A glutamate on a helix sits in the middle of the site considered here, on UPF0147 protein PF0239 from Pyrococcus furiosus. The binder is an antibody Fv. Nothing was measured in a lab: every structure and outcome is a computed prediction.

Target sequence: MIVEVVVMTNIEERINQIIQVLREQVVQDTAVPRNIRRAAEQAIEALQNKEKEPAVRAADAIAILEEISEDPNMPLHTRTIIWEVLGALEQIK

Starting design: VH: QVQLVQSGAEVKKPGASVKVSCKAFGYILTSHYMHWVRQAPGQGLEWVGWIAKFFVHTNYAQKFQGRVTMTRDTSISTAYMELSRLRSDDTAVYYCARLVLIGYYFDIWGQGTMVTVSS VL: DIQMTQSPSSVSASVGDRVTIACRASESIGKYLNWYQQRPGKAPQLLIYAADTLESGVPSRFSGSGSGTDFTLTINSLQPEDFATYYCQQAYDEPLTFGGGTKLEIK

Modelled complex:
């Protein structure tokens, strides 16, 4: 059915958009502390694991990002991005 | 060159809703977070919330949760803030403000929209 | 929530004077402190971000200093166009909060 194919395509495209945001806005931002950039890299790796279903990939990435979201050394600009990414990941259930 | 142009003043009765628009010129609307800040007559500035740049997500100050909705229409480069169940203490000038993410400051403000709530 | 306290609430000064406005945060905010100028009937305009960095186009008579909890805005050689209200704003945590403002009146 066209609707089901479009839904699966949109989910993978949304995951790719989330990966792009994490890479460009967190991993590549030298103002972000190294442990936070590393957590973003780990979240990207979890999202890229095509051996798992999208919902499982999203749940794994959420767990990684939520753990650092309480880090007192995270700048507000990075927390804002992480909050937006977490919101987007939660829609991939 | 870069500017934010807001909709005109509104007079509303208690219990009504208001929707303020903010049109971006000279930049791509979704390249920055858009925040809303209000100022009651003769008072200071109060943060209302923001709408995200990458995905359609919002974050609102606790006192506005359940009453405010922020949206955008990228095809006309316009952001919106809607405030419902208006009361007299919502009388204020409402500003849209562009966030510069690195450094976290507002570099461009709209001219403001006066919303008056009177019985 | 982080409370921002400005002092004085108002000040009257002459052209050419040096004016200092203080801003105190209820907890350490590092250097995540911005200053805005608001002329009567106008939107706020950014003067300084990151405590001490002047925005492009802002006259050099404006300067900011401080870190942690105590911050100052200094205007050297006050000009007639500096008649305005000045607000500090912390950018350390949400909700974003502003100081109560300092109204600068020119004699």
């Amino acid at each position: 059915m066209i609707v089901e194919v479009v839904v699966m395509t949109n989910i993978e495209e949304r995951i790719n958009q989330i990966i792009q945001v994490l890479r460009e806005q967190v991993v590549q931002d030298t103002a972000v502390p190294r442990n936070i950039r590393r957590a973003a890299e780990q979240a990207i790796e979890a999202l890229q694991n095509k051996e798992k279903e999208p919902a499982v990939r999203a749940a794994d990435a959420i767990a990684i990002l939520e753990e650092i979201s309480e880090d007192p050394n995270m700048p507000l600009h990075t927390r804002t991005i992480i909050w937006e990414v977490l919101g987007a990941l939660e829609q991939i259930k | 060159q870069v500017q934010l142009v807001q909709s005109g003043a509104e007079v509303k009765k208690p219990g009504a809703s208001v929707k303020v628009s903010c049109k971006a010129f000279g930049y791509i609307l979704t390249s920055h977070y858009m925040h809303w800040v209000r100022q009651a007559p003769g008072q200071g500035l109060e943060w209302v919330g923001w709408i995200a740049k990458f995905f359609v997500h919002t974050n609102y100050a606790q006192k506005f949760q359940g009453r405010v909705t922020m949206t955008r229409d990228t095809s006309i480069s316009t952001a919106y803030m809607e405030l419902s169940r208006l009361r007299s203490d919502d009388t204020a000038v409402y500003y849209c403000a562009r966030l510069v993410l690195i450094g976290y400051y507002f570099d461009i403000w709209g001219q403001g929209t006066m919303v008056t709530v009177s019985s | 929530d982080i409370q921002m306290t400005q002092s004085p609430s108002s000040v009257s000064a002459s052209v050419g004077d040096r004016v200092t406005i203080a801003c105190r945060a209820s907890e350490s905010i590092g250097k995540y402190l911005n200053w805005y100028q608001q002329r009567p009937g106008k939107a706020p305009q950014l003067l300084i971000y990151a405590a001490d960095t002047l925005e492009s186009g802002v006259p050099s008579r404006f300067s900011g200093s401080g870190s942690g909890t105590d911050f100052t805005l200094t205007i050297n050689s006050l000009q007639p166009e500096d008649f305005a209200t000045y607000y500090c704003q912390q950018a350390y945590d949400e909700p974003l909060t502003f100081g109560g403002g300092t109204k600068l009146e020119i004699k």

Binder residues are marked HC (heavy chain) or LC (light chain), and unmarked residues belong to the target. Numbering is sequential along each chain and follows no antibody scheme.

In the starting design, which is the first running best, E84 hydrogen-bonds with HC Y33 and with the backbone of HC F54 and HC F55. These phenylalanines also reach the helical stretch from Q17 to Q25. CDR-H3 covers L76, H77, T80 and I81, while LC D93 forms a salt bridge with R79 and LC E94 rests against W83.

What does HC F54Y, in CDR-H2, do to the starting design? It is predicted to bind far more weakly and is set aside. The phenylalanine lies against V21, Q25 and E84, whereas the tyrosine variant cannot be placed reliably on the target. The added hydroxyl may lack room or a polar partner, but without a dependable structure that is a guess.

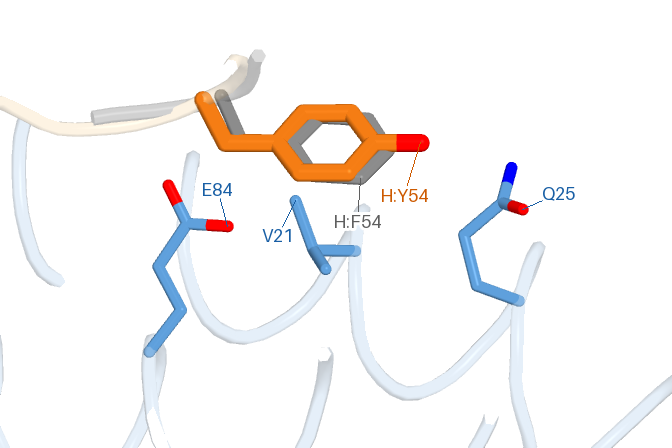
HC F54Y is shown with the old side chain in gray, the new one in orange, and target V21, Q25 and E84 in blue. These views use one predicted model apiece and draw its polar contacts as dashes; a bond that most other predictions lack is treated as absent in the text.

How does HC A52G, in the same loop, fare? This variant is expected to be a stronger binder and becomes the running best. Alanine presses against E84. Glycine hardly reaches it, but the backbone of HC K53 gains a hydrogen bond to that glutamate. Removing the methyl group probably lets the loop settle around the carboxylate.

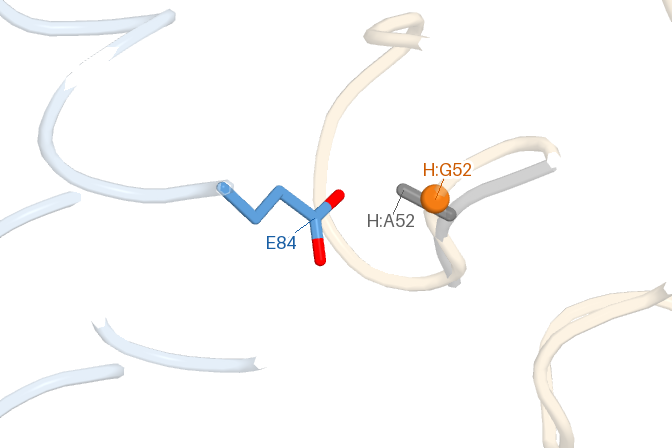
HC A52G is shown beside target E84.

What follows from HC L101G, in CDR-H3? The result is a predicted loss, so leucine stays. It contacts H77 and I81, while glycine only grazes H77. The packing of HC I102 on H77 and HC Y104 on T80 also disappears, as does the salt bridge from LC D93 to R79. In this design, the leucine seems to steady contacts beyond its own.

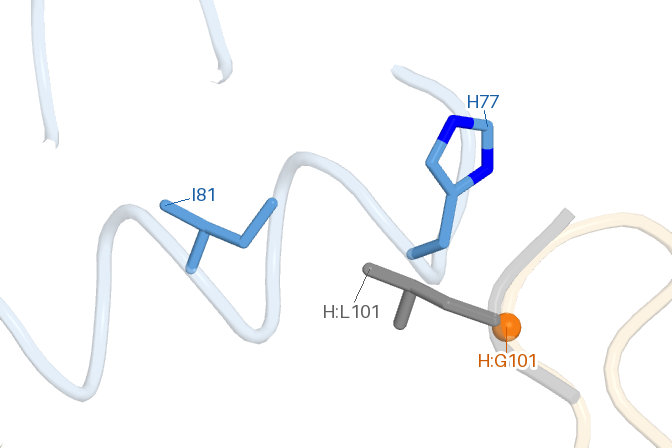
HC L101G appears with target H77 and I81.

And how does HC L101P compare with the running best? It is predicted to bind slightly more weakly and is not kept. Proline holds H77 but gives up I81. Elsewhere, packing is gained on L76, W83 and V85, while HC Y33, HC H57 and HC I102 stop packing against E84, G87 and H77, respectively. The ring may replace part of leucine's nonpolar surface.

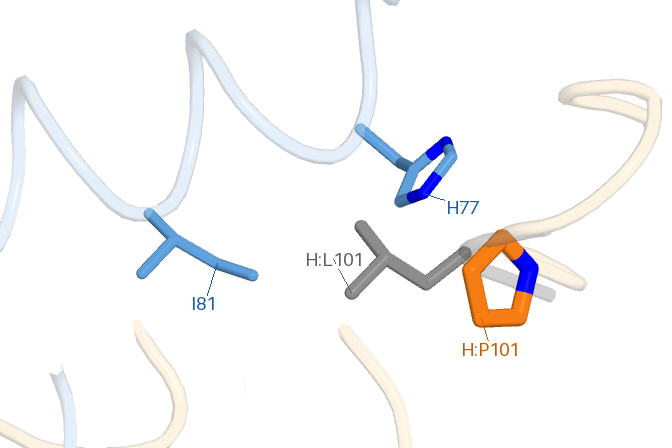
HC L101P is drawn next to target H77 and I81.

What is the effect of HC H57I, in CDR-H2? It is predicted to improve binding and joins HC A52G in the running best. Histidine lies against E84 and G87, and isoleucine keeps these contacts while adding A88. Glycine and alanine leave a low, nonpolar patch on a helix, which a branched hydrocarbon plausibly covers better than a polar ring.

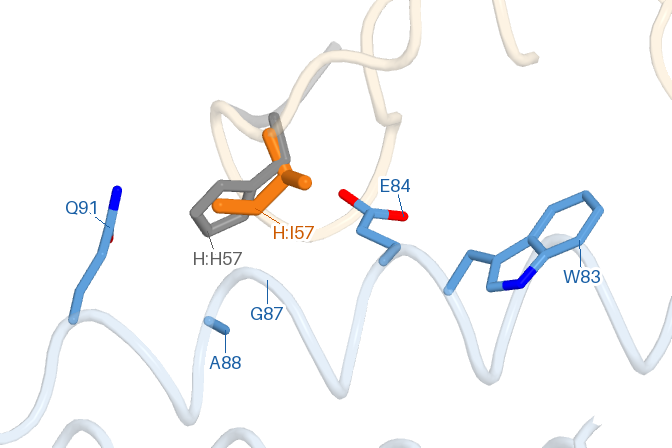
HC H57I is shown with target W83, E84, G87, A88 and Q91.

With HC I57 in place, what does HC L101G do? Predicted binding is about the same, and the running best keeps its leucine. Glycine again loses I81 and most contact with H77, and the same packing by HC I102 and HC Y104 goes. This time, however, the salt bridge to R79 is not lost. A better seated CDR-H2 may make the leucine less necessary, so a replacement's cost can depend on the rest of the design.

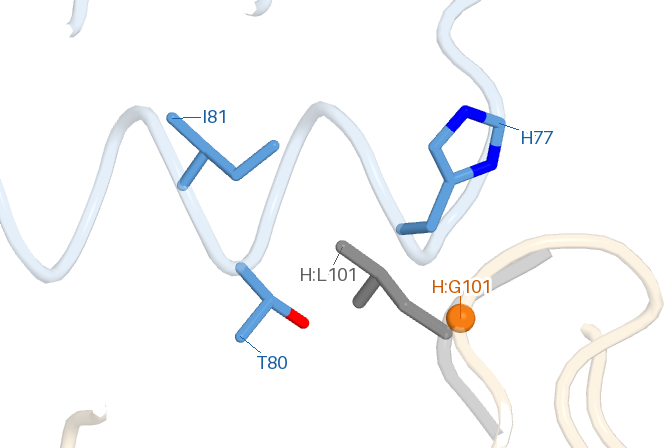
HC L101G appears with target H77, T80 and I81.

Does LC Y92L, in CDR-L3, change the prediction? It makes little difference to expected binding and is not carried forward. Tyrosine skims P72 and L76, and leucine skims only L76, so there is apparently little to lose. HC N59 gains packing and a hydrogen bond with W83, without evident benefit.

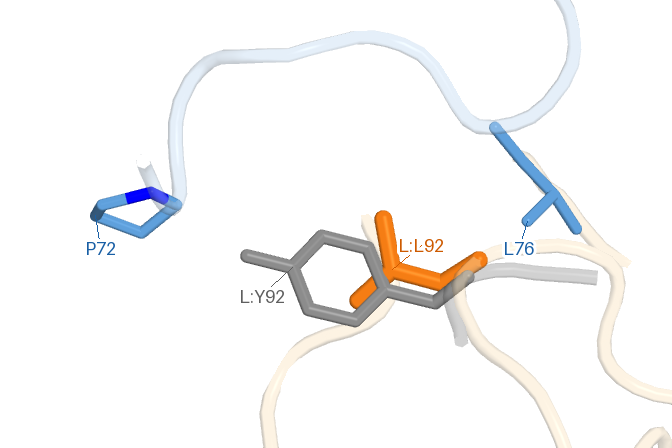
LC Y92L is drawn near target P72 and L76.

What happens with HC Y33D, in CDR-H1? By the model, this variant is far less likely to bind, and it is dropped. Tyrosine lies against T80 and E84 and hydrogen-bonds to the latter. With aspartate the antibody adopts a different pose, in which HC D33 forms a salt bridge with R38 and a hydrogen bond with Q42. Losing the ring and bringing a negative charge near E84 probably disfavors the original arrangement, and the new polar contacts do not compensate.

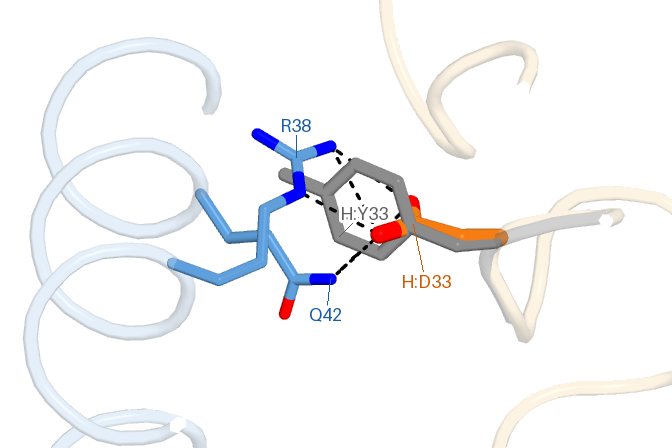
HC Y33D is shown with target R38 and Q42, with the old binder laid onto the new pose.

Where does HC N59M, in CDR-H2, rank? It is about level with the running best in predicted binding, so asparagine remains. Methionine turns a glancing contact with W83 into real packing, and the backbone of HC T58 gains a hydrogen bond to the same tryptophan. Methionine generally suits aromatic neighbors, and the contacts do not explain the lack of a gain.

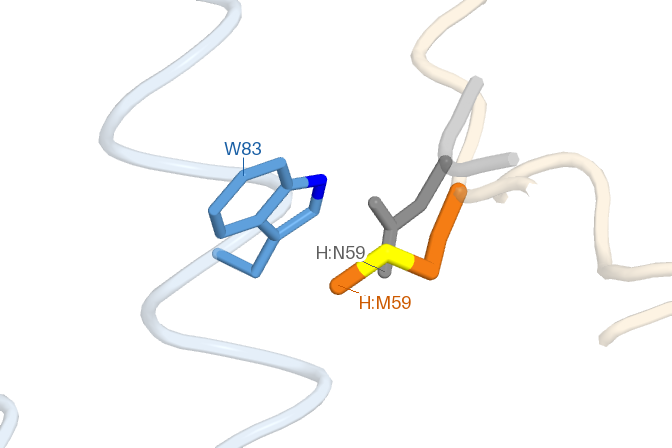
HC N59M appears beside target W83.

How does the design respond to HC F54P? The variant is expected to be a weaker binder and is passed over. Proline still touches E84 but loses V21, Q25 and the backbone hydrogen bond to E84, although HC N59 gains packing on W83. Proline has no backbone NH to donate and much less reach than phenylalanine, and either could contribute.

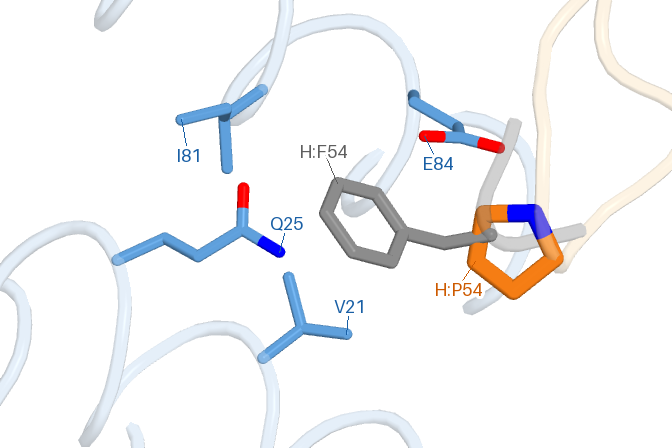
HC F54P is drawn with target V21, Q25, I81 and E84.

What comes of HC Y104L, in CDR-H3? This replacement is predicted to impair binding, and tyrosine is retained. Tyrosine covers L76, H77 and T80 and hydrogen-bonds to T80. Leucine keeps L76 and H77 but lets go of T80, and HC I102 comes away from H77. Nonpolar bulk alone appears insufficient here.

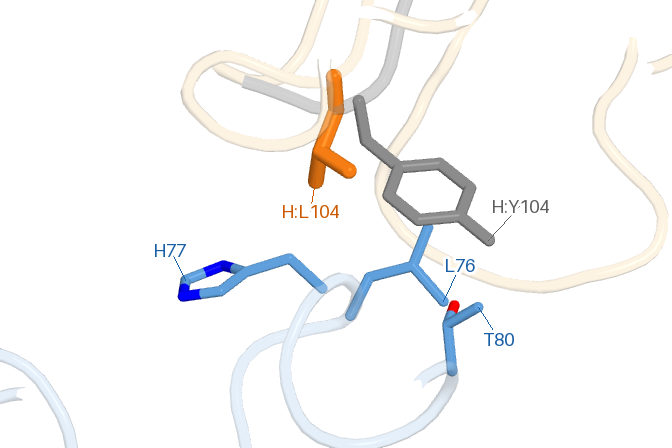
HC Y104L is shown with target L76, H77 and T80.

How does HC F55L, in CDR-H2, turn out? It is predicted to bind more weakly, leaving the running best unchanged. Phenylalanine sits among R14, Q17, I18, V21, E84 and A88, with its backbone bonded to E84. Leucine keeps all of this and adds V85 and a backbone hydrogen bond to R14. Nearby, HC F54 shifts its packing from E84 to I81, and a backbone bond to E84 passes from HC K53 to HC V56. The contacts alone do not explain the loss, though a flat ring may fill the space better.

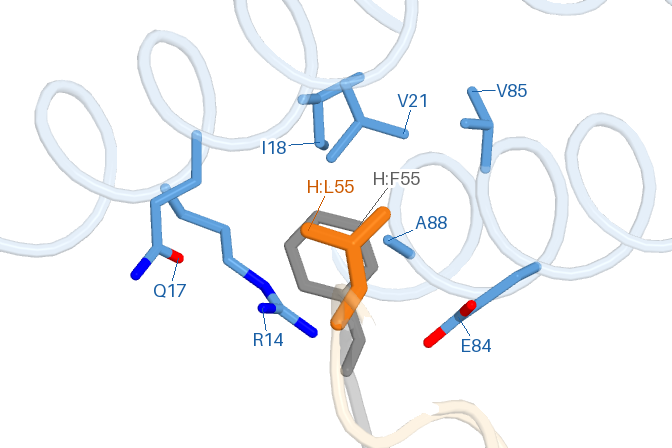
HC F55L appears among target R14, Q17, I18, V21, E84, V85 and A88.

What about LC Y32F, in CDR-L1? Expected binding is essentially unchanged, and the replacement is not adopted. Tyrosine only brushes P75, and phenylalanine has no consistent contact with the target, while HC N59 picks up packing on W83. The hydroxyl seems to matter little at this edge of the site.

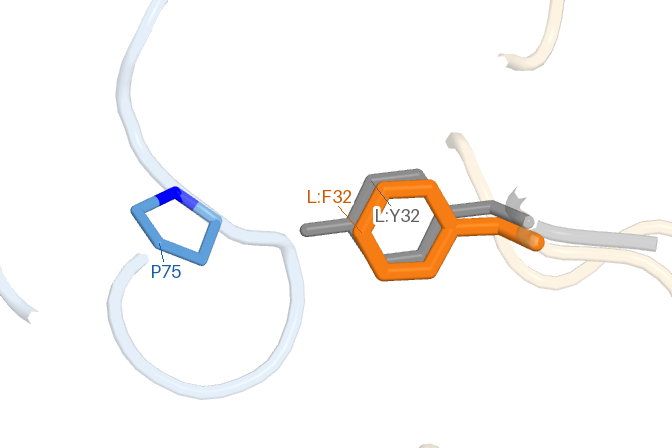
LC Y32F is drawn near target P75.

What does the model make of HC F55I? It predicts a large loss, so phenylalanine stays. The ring reaches from R14, Q17, I18 and V21 across to E84 and A88, but with isoleucine no trustworthy arrangement of the complex emerges. Like leucine, isoleucine lacks the ring. It also branches right next to the backbone, which might disturb the loop at E84 and account for the greater cost.

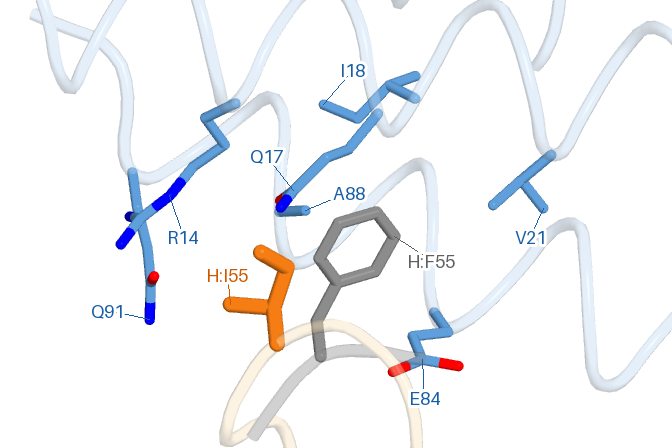
HC F55I is shown among target R14, Q17, I18, V21, E84, A88 and Q91.

How does HC Y104Q fare? This variant is less likely to bind, by the model, and is set aside. Glutamine keeps L76 but loses H77 and T80, including the hydrogen bond, while HC N59 gains contact with W83. Together with the leucine variant, this suggests that the position benefits from both a broad ring and a polar tip held within reach of T80.

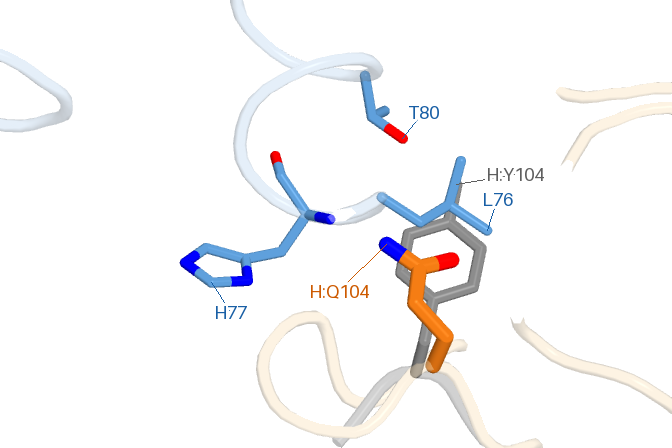
HC Y104Q appears with target L76, H77 and T80.

What results from HC V56G, in CDR-H2? It is predicted to bind more tightly and becomes the running best. Valine makes no lasting contact with the target, whereas the glycine backbone hydrogen-bonds to E84, and the bond from HC K53 is lost. Since one bond replaces another, the gain may come from better geometry, as glycine allows backbone angles that valine resists.

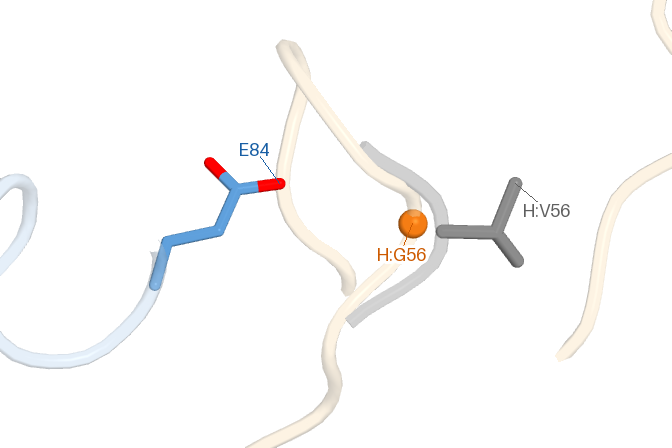
HC V56G is drawn beside target E84.

Where does LC Y92N, in CDR-L3, leave the design? There is no clear predicted gain or loss, and tyrosine stays. It lightly touches P72, L76 and R79, while asparagine only grazes L76, and HC L101 gains packing on T80. With leucine and asparagine both tolerated, this position appears to contribute little.

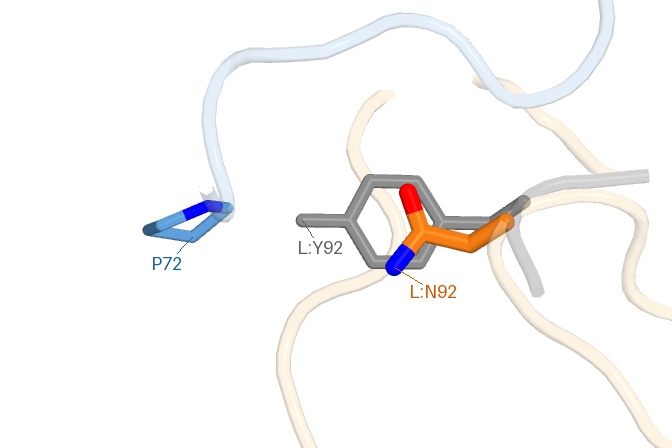
LC Y92N is shown near target P72.

The best design overall carries HC A52G, HC V56G and HC H57I. It is expected to be a far stronger binder than the start, and its interface is modelled with confidence.

Final design: VH: QVQLVQSGAEVKKPGASVKVSCKAFGYILTSHYMHWVRQAPGQGLEWVGWIGKFFGITNYAQKFQGRVTMTRDTSISTAYMELSRLRSDDTAVYYCARLVLIGYYFDIWGQGTMVTVSS VL: DIQMTQSPSSVSASVGDRVTIACRASESIGKYLNWYQQRPGKAPQLLIYAADTLESGVPSRFSGSGSGTDFTLTINSLQPEDFATYYCQQAYDEPLTFGGGTKLEIK

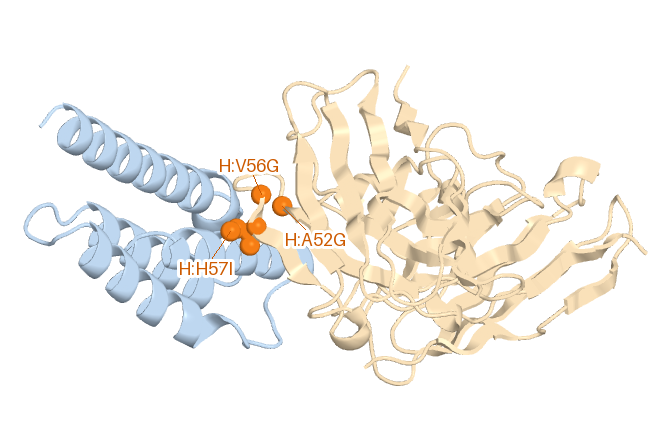
The whole final complex has the target in pale blue, the binder in pale orange, and the side chains that differ from the start as orange spheres.

Against this target, the predictions favor a binder built around E84, with hydrogen bonds from HC Y33 and from the backbone of HC F54, HC F55 and HC G56. They favor glycine at HC 52 and HC 56, probably because it lets CDR-H2 fit around the carboxylate. Phenylalanine is preferred at HC 54 and HC 55, against the surface around V21, and nonpolar isoleucine at HC 57, over G87 and A88. In CDR-H3, tyrosine at HC 104 serves L76, H77 and T80 best, while leucine at HC 101 helps in one design and is dispensable in another.

The largest predicted losses, and so the replacements most worth avoiding, come from aspartate at HC 33, tyrosine at HC 54 and isoleucine at HC 55. Every tested removal of the ring at HC 54, HC 55 or HC 104 is also disfavored. LC D93 and LC E94 retain their contacts with R79 and W83 but are untested, and the replacements tried at HC 59, LC 32 and LC 92 leave predicted binding about where it is.